# Designing a minibinder against a Dyadobacter protein

The target is the Activator of Hsp90 ATPase homologue 1/2-like C-terminal domain-containing protein from Dyadobacter.

Target sequence: MARKLVQKSISINASAERIWRVITEAQYNVVWLAALGRRKIAQTDWQEGSKAVFVDDAQTGLITRIRVARPFEKIRMQNVGMITNGVEDYESDDAKESREFFEQYLLTPEDGSVRMRVEVTVEDDFCNEVSACWANALEVIKELAESQAPDGMC

Starting binder: PPQIYLDMMKQKEKIRKKAKKKFKEEMKAKGKEDDKSEEGKKAERKYVKVRMLRLLNINPMDLP

In silico complex, binder last:
Amino acid sequence: MARKLVQKSISINASAERIWRVITEAQYNVVWLAALGRRKIAQTDWQEGSKAVFVDDAQTGLITRIRVARPFEKIRMQNVGMITNGVEDYESDDAKESREFFEQYLLTPEDGSVRMRVEVTVEDDFCNEVSACWANALEVIKELAESQAPDGMC
Amino acid sequence: PPQIYLDMMKQKEKIRKKAKKKFKEEMKAKGKEDDKSEEGKKAERKYVKVRMLRLLNINPMDLP
Repeated sequence: MARKLVQKSISINASAERIWRVITEAQYNVVWLAALGRRKIAQTDWQEGSKAVFVDDAQTGLITRIRVARPFEKIRMQNVGMITNGVEDYESDDAKESREFFEQYLLTPEDGSVRMRVEVTVEDDFCNEVSACWANALEVIKELAESQAPDGMC
Repeated sequence: PPQIYLDMMKQKEKIRKKAKKKFKEEMKAKGKEDDKSEEGKKAERKYVKVRMLRLLNINPMDLP
């Protein structure tokens, strides 16, 4: 089956730093991940080279490697395995095949705003569904980022 | 908002159905048309789970 790249973007009236917090901080990311149907917690330090494990309450999900992390600019995560009921799997045929899949976020300054672009690998048959899911998630990210955080520094 | 979650559920169901269809096509191409044994059902569930995790990192509704 051929693989394709889904690309979606949205213009956000917020700083790249604010958008980065929406992407990486648990208080925000649980909200937009849920809009993708991802009832998951990200277990990662968001640093280049680190693992990022995305697991639900059943300790089931994806294991990724952060290949690029440039703060306020770019995150690229390559799938490297799966975790099922707390058991990590890097070596099965399914896990090895997953290594051909990645998810990337880019933040690019625009005149007075920031454009967020998502690029994700999909099997060809699923482009429409994945594209629709990400279009919705980007709207949630936009709403969270454009909402005023409390003035207090936390 | 509720509409975004309804849209998400719709896409999730489309992905699940499409993954099941692909599994059946692959089994037919191998001369192994799916049956109703527990082994056959388990293989289908695993196939669907792997694709939903790989595509969107979402749990199928049938995950334990």

All structures and mutation effects described here come from computation, and none has been measured.

1. What does p.Leu53Met do in the binder's second helix? Result: it is predicted to be harmless. Methionine keeps leucine's contact with target Gly61 and also reaches Met82, without evident benefit. Only gains are carried forward, so the starting binder remains the best design so far.

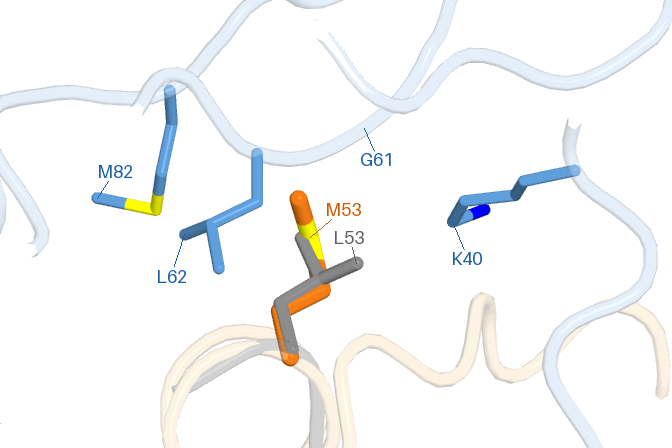
The p.Leu53Met site near target Gly61 and Met82, with the old side chain gray, the new one orange and target residues blue. The close-ups each come from a single predicted structure, whose polar contacts are dashed; the discussion ignores those that don't recur across predictions.

2. How does the binder fare with p.Ile15Leu in its first helix and p.Asn57Asp in its C-terminal loop? Result: computed binding goes down. Leu15 still meets target Phe126 and Glu129, and Asp57 adds a salt bridge to target Lys40. However, binder Lys14, Leu56 and Asn59 lose contact with target Glu129, Val130 and Asp56, respectively, which may outweigh the new bridge.

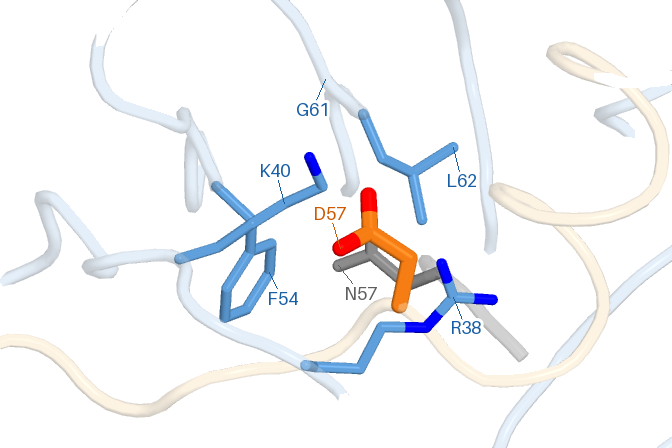
The p.Asn57Asp site with target Arg38, Lys40 and Leu62.

3. What follows from lengthening a first-helix acid with p.Asp7Glu? Result: predicted affinity is about the same. Either side chain only grazes target Asn136, suggesting a peripheral position.

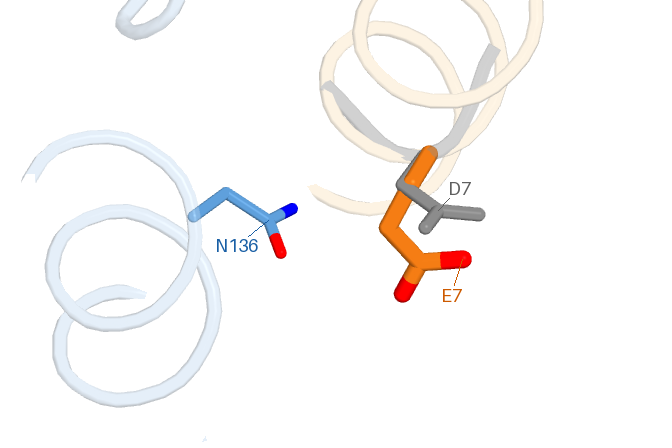
The p.Asp7Glu site beside target Asn136.

4. What about a smaller, more polar side chain through p.Leu53Thr? Result: computed binding holds steady. Threonine merely brushes target Gly61, Leu62 and Met82, where leucine rests against Gly61. Binder Lys22 and Asn59 also lose their links to target Glu123 and Asp56, at no apparent cost.

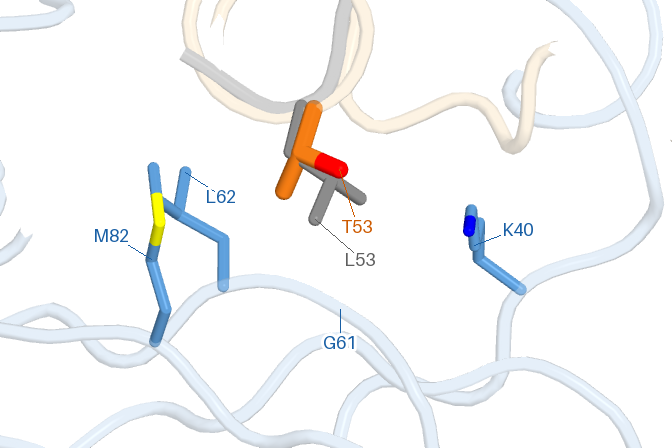
The p.Leu53Thr site with target Gly61, Leu62 and Met82.

5. What happens when p.Ile15Pro joins p.Lys22Met in the first helix? Result: a large predicted loss. The mutant cannot be placed reliably on the target. Proline may disrupt the helix where Ile15 meets target Phe126, and methionine cannot reproduce Lys22's salt bridges to target Glu123 and Asp125. Either could be responsible.

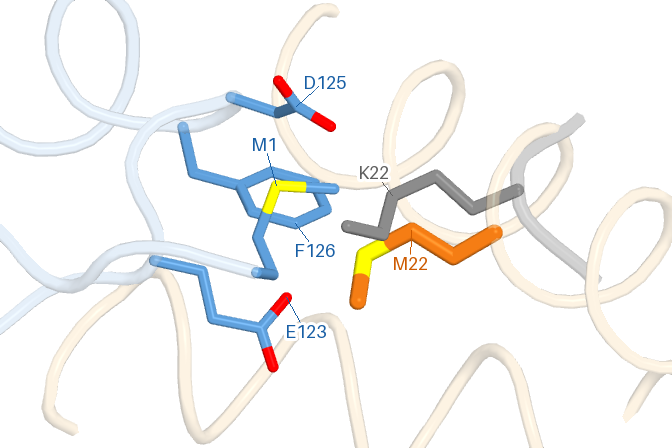
The p.Lys22Met site, superimposed on the earlier design's pose, near target Glu123, Asp125 and Phe126.

6. How do p.Lys18Glu, p.Arg54Lys and p.Asn57Phe act together? Result: predicted affinity is far lower, and the binding geometry is uncertain. The first-helix Lys18 pairs with target Glu129, so an acid there probably faces repulsion. Lysine may not span target Glu97 and Glu123 as the second-helix Arg54 does, and phenylalanine may fit poorly by target Arg38 and Lys40.

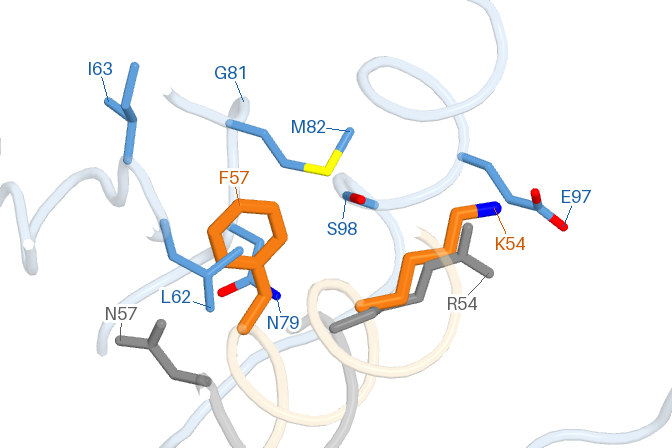
The p.Asn57Phe and p.Arg54Lys sites, overlaid on the earlier design's pose, with target Leu62, Asn79 and Glu97.

7. What is the effect of p.Val50Tyr and p.Arg51Asn in the second helix, plus p.Asn57Glu? Result: computed binding drops sharply, leaving no dependable model of the complex. Tyrosine may crowd the spot where Val50 meets target Met82 and Asp94. Binder position 51 also loses the charge that pairs with target Glu123, but the individual effects cannot be separated.

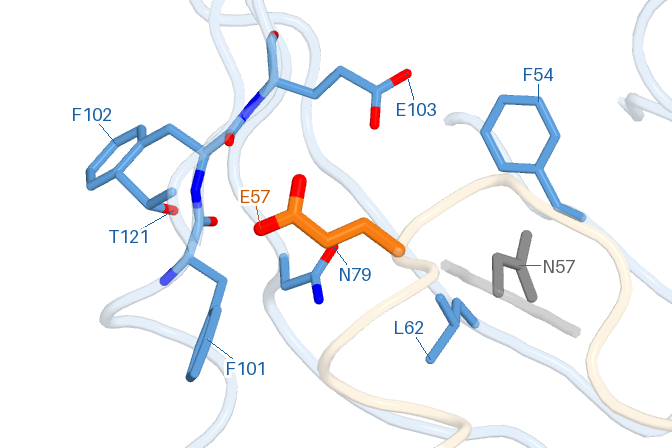
The p.Asn57Glu site with target Phe54, Leu62 and Phe101.

8. Does p.Lys12Leu in the first helix matter? Result: a predicted gain, and this mutant becomes the best design so far. Lys12 has no consistent partner, whereas leucine lightly touches target Leu36, Gly37 and Cys133. Elsewhere, binder Leu55 gains contact with target Glu123, and binder Met8 leaves target Ala35. The nonpolar patch plausibly suits leucine better than a charge, although such light contacts explain little.

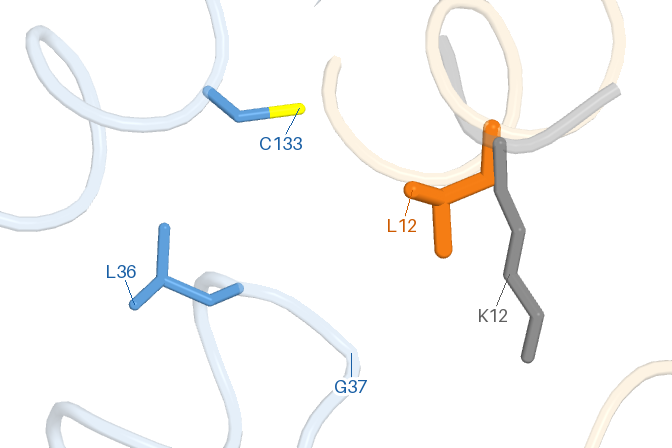
The p.Lys12Leu site with target Leu36, Gly37 and Cys133.

9. With Leu12 in place, what do p.Ala19Lys, p.Arg54Ser and p.Leu55Arg do? Result: the combination is predicted to be very harmful, and no trustworthy arrangement emerges. Serine cannot replace Arg54's salt bridge to target Glu97. The other mutations put long, charged side chains near target Phe126, where they may be hard to accommodate.

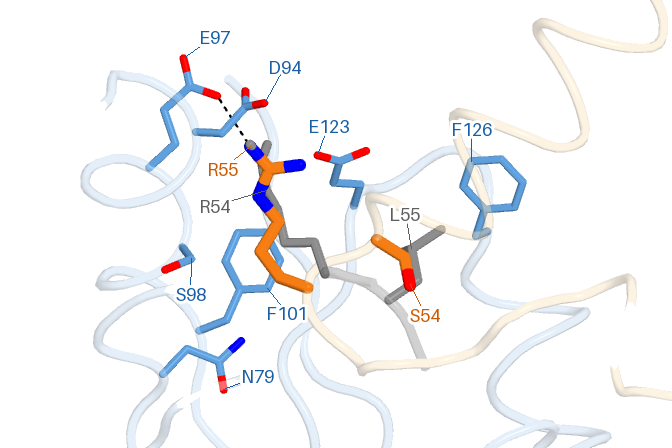
The p.Leu55Arg and p.Arg54Ser sites with target Glu97, Phe101, Glu123 and Phe126.

10. How does the binder's loop take p.Leu56Ile? Result: predicted affinity is essentially unchanged. Packing against target Val130 and Cys133 disappears, but the backbone hydrogen bond to target Arg38 survives. Binder Met8 regains target Ala35, perhaps compensating.

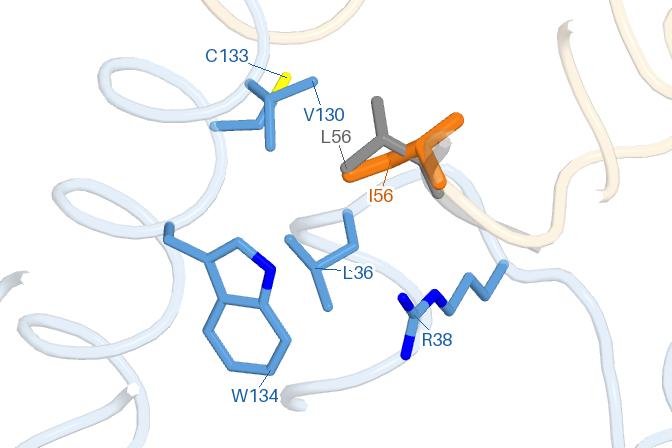
The p.Leu56Ile site with target Arg38, Val130 and Cys133.

11. What comes of pairing p.Asp7Glu with p.Gln11Asn in the first helix? Result: the pair is predicted to be harmless. Gln11 lies against target Glu129, Ala132 and Cys133, while the shorter asparagine keeps only Cys133. Binder Glu7 stays peripheral, and added packing by binder Met8 and Arg51 may offset the lost reach.

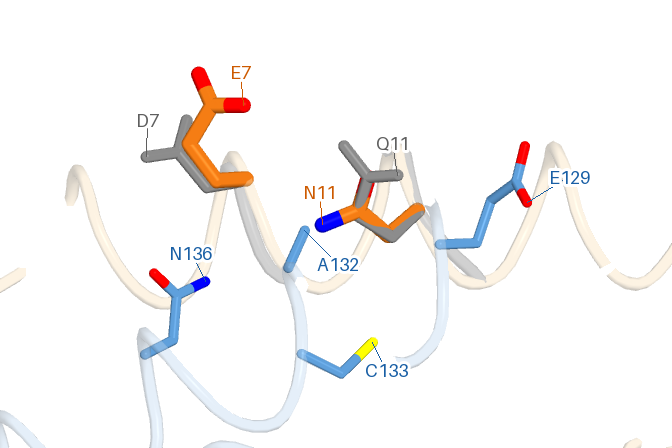
The p.Gln11Asn and p.Asp7Glu sites with target Glu129, Ala132, Cys133 and Asn136.

12. What does an aromatic side chain do through p.Ile15Trp? Result: a large predicted loss, with no credible placement of the binder. Ile15 sits against target Phe126 and Glu129, and tryptophan's rigid rings are probably too bulky for that space.

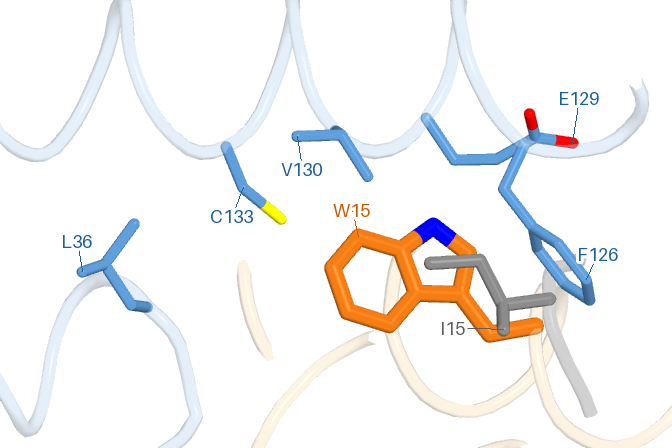
The p.Ile15Trp site with target Phe126, Glu129 and Val130.

13. What if p.Lys22Arg exchanges one positive residue for another? Result: computed binding stays level. Lysine pairs with target Asp125 and leans on Phe126, whereas arginine pairs with target Glu123. Either acid seems an adequate partner.

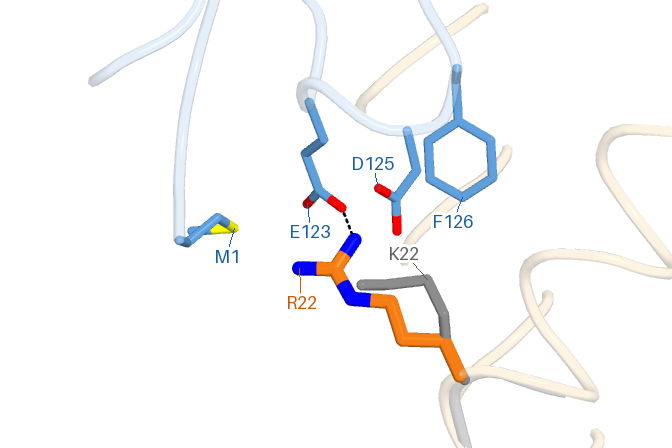
The p.Lys22Arg site with target Glu123, Asp125 and Phe126.

14. Does removing a charge with p.Asp7Thr make a difference? Result: it is predicted to be neutral. Threonine, like aspartate, only skims target Asn136. Packing against target Glu123 passes from binder Leu55 to binder Arg51.

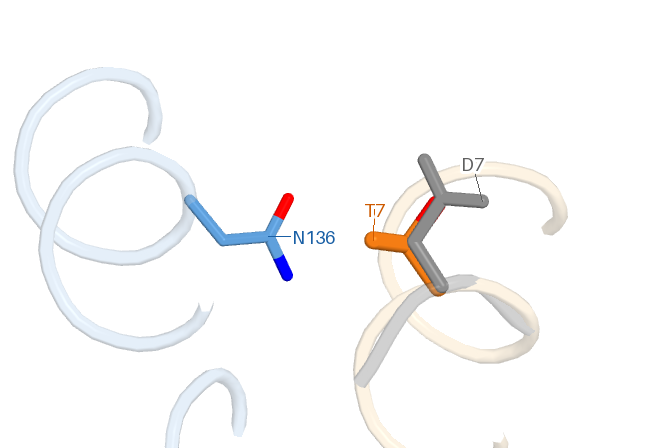
The p.Asp7Thr site beside target Asn136.

15. How do the loop mutations p.Asn59Thr and p.Asp62Met fare? Result: predicted affinity hardly moves. Thr59 keeps the hydrogen bond to target Asp56 and adds another to Lys40, while Met62 removes a negative charge near that same aspartate. These seemingly favorable changes do not explain the flat outcome.

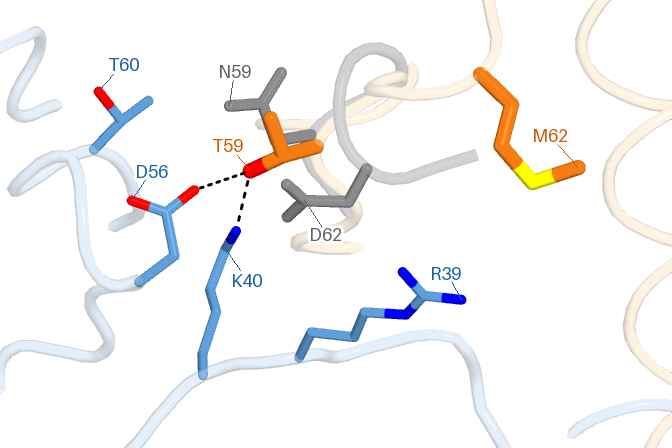
The p.Asn59Thr and p.Asp62Met sites with target Arg39, Lys40 and Asp56.

16. What happens with p.Arg51His and p.Leu56Asp? Result: predicted affinity is lower. His51 trades a salt bridge with target Glu123 for a hydrogen bond and touches Phe126. Binder Asp56 forms salt bridges to target Arg38 and Lys40 but abandons Val130 and Cys133. Isoleucine loses that packing harmlessly, so the cost may instead come from partly burying an acid or from losing Arg51's charge.

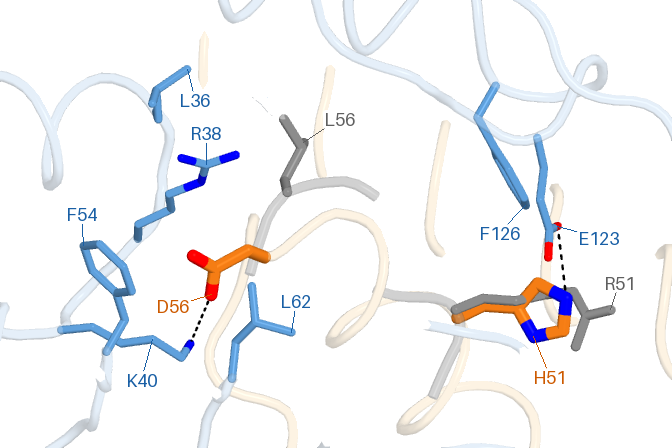
The p.Leu56Asp and p.Arg51His sites with target Arg38, Lys40, Glu123 and Phe126.

17. What about p.Asp7Asn together with p.Leu55Glu at the end of the second helix? Result: computed binding goes up, and both mutations enter the best design so far. Asn7 remains marginal beside target Asn136. Glu55 gives up leucine's packing against target Val122, Phe126 and Val130, gains Phe101 and sits near the like-charged Glu123. These contacts do not readily explain the gain. Binder Arg54 acquires a backbone hydrogen bond to target Asn79 and packing against Glu97, so a local rearrangement may contribute.

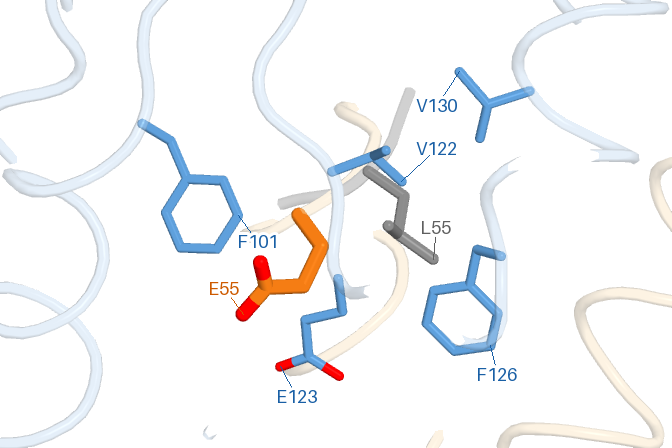
The p.Leu55Glu site with target Phe101, Glu123 and Phe126.

18. How does this design respond to p.Ile15Met, p.Glu26Lys and p.Ile58Val? Result: the set is predicted to be helpful and is kept. Met15 retains target Phe126 and Glu129 and adds Val130, perhaps because its flexible chain fits where tryptophan cannot. In the loop, Val58 settles against target Gly37, which isoleucine only grazes. Position 26, in the first helix, has no lasting contact before or after. Binder Arg54 and Leu56 regain target Phe101 and Cys133, although some polar links, including that to target Asn79, disappear. No single mutation can take the credit.

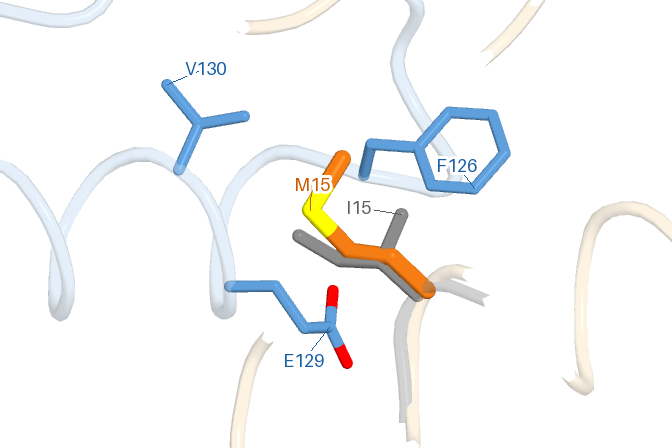
The p.Ile15Met site with target Phe126, Glu129 and Val130.

Mutant 18 is the best design overall, with a confidently modelled interface and far higher predicted affinity than the starting binder. It carries p.Asp7Asn, p.Lys12Leu, p.Ile15Met, p.Glu26Lys, p.Leu55Glu and p.Ile58Val.

Final binder: PPQIYLNMMKQLEKMRKKAKKKFKEKMKAKGKEDDKSEEGKKAERKYVKVRMLRELNVNPMDLP

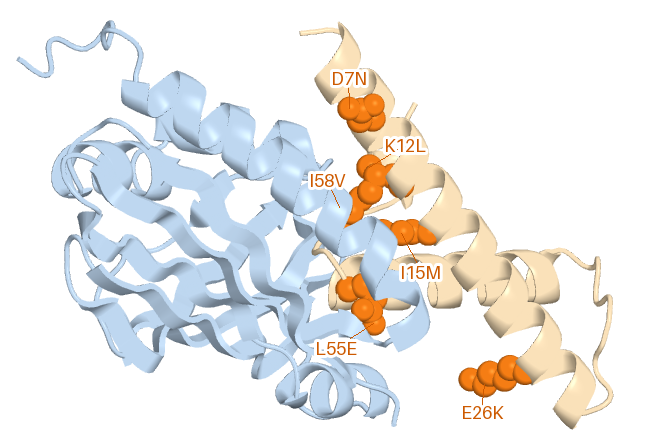
The final complex, with the target pale blue, the binder pale orange and side chains that differ from the start as orange spheres.

Against this target, the predictions favor a first helix with medium-sized nonpolar side chains. Binder Met8 and Leu12 lie by target Leu36 and Gly37, and binder Met15 meets target Phe126 and Val130. Leu12 is the only gain shown by a single mutation.

The predictions also favor positive side chains at binder positions 18, 22, 51 and 54, facing target Glu129, Asp125, Glu123 and Glu97. In the second helix, compact Val50 covers target Met82, and Glu55, tested only alongside Asn7, is accepted beside target Phe101. The favored loop has a nonpolar residue at 56, whose backbone bonds to target Arg38, followed by Asn57 and Val58. Binder positions 7, 11, 53, 59 and 62 tolerate the replacements tried.

The clearest thing to avoid is tryptophan at binder position 15. On the weaker evidence of combined mutations, the predictions also disfavor proline there, an acid at 18 or 56, arginine at 55, and replacing Arg51, Arg54 or Asn57. An added salt bridge or hydrogen bond does not guarantee higher predicted affinity.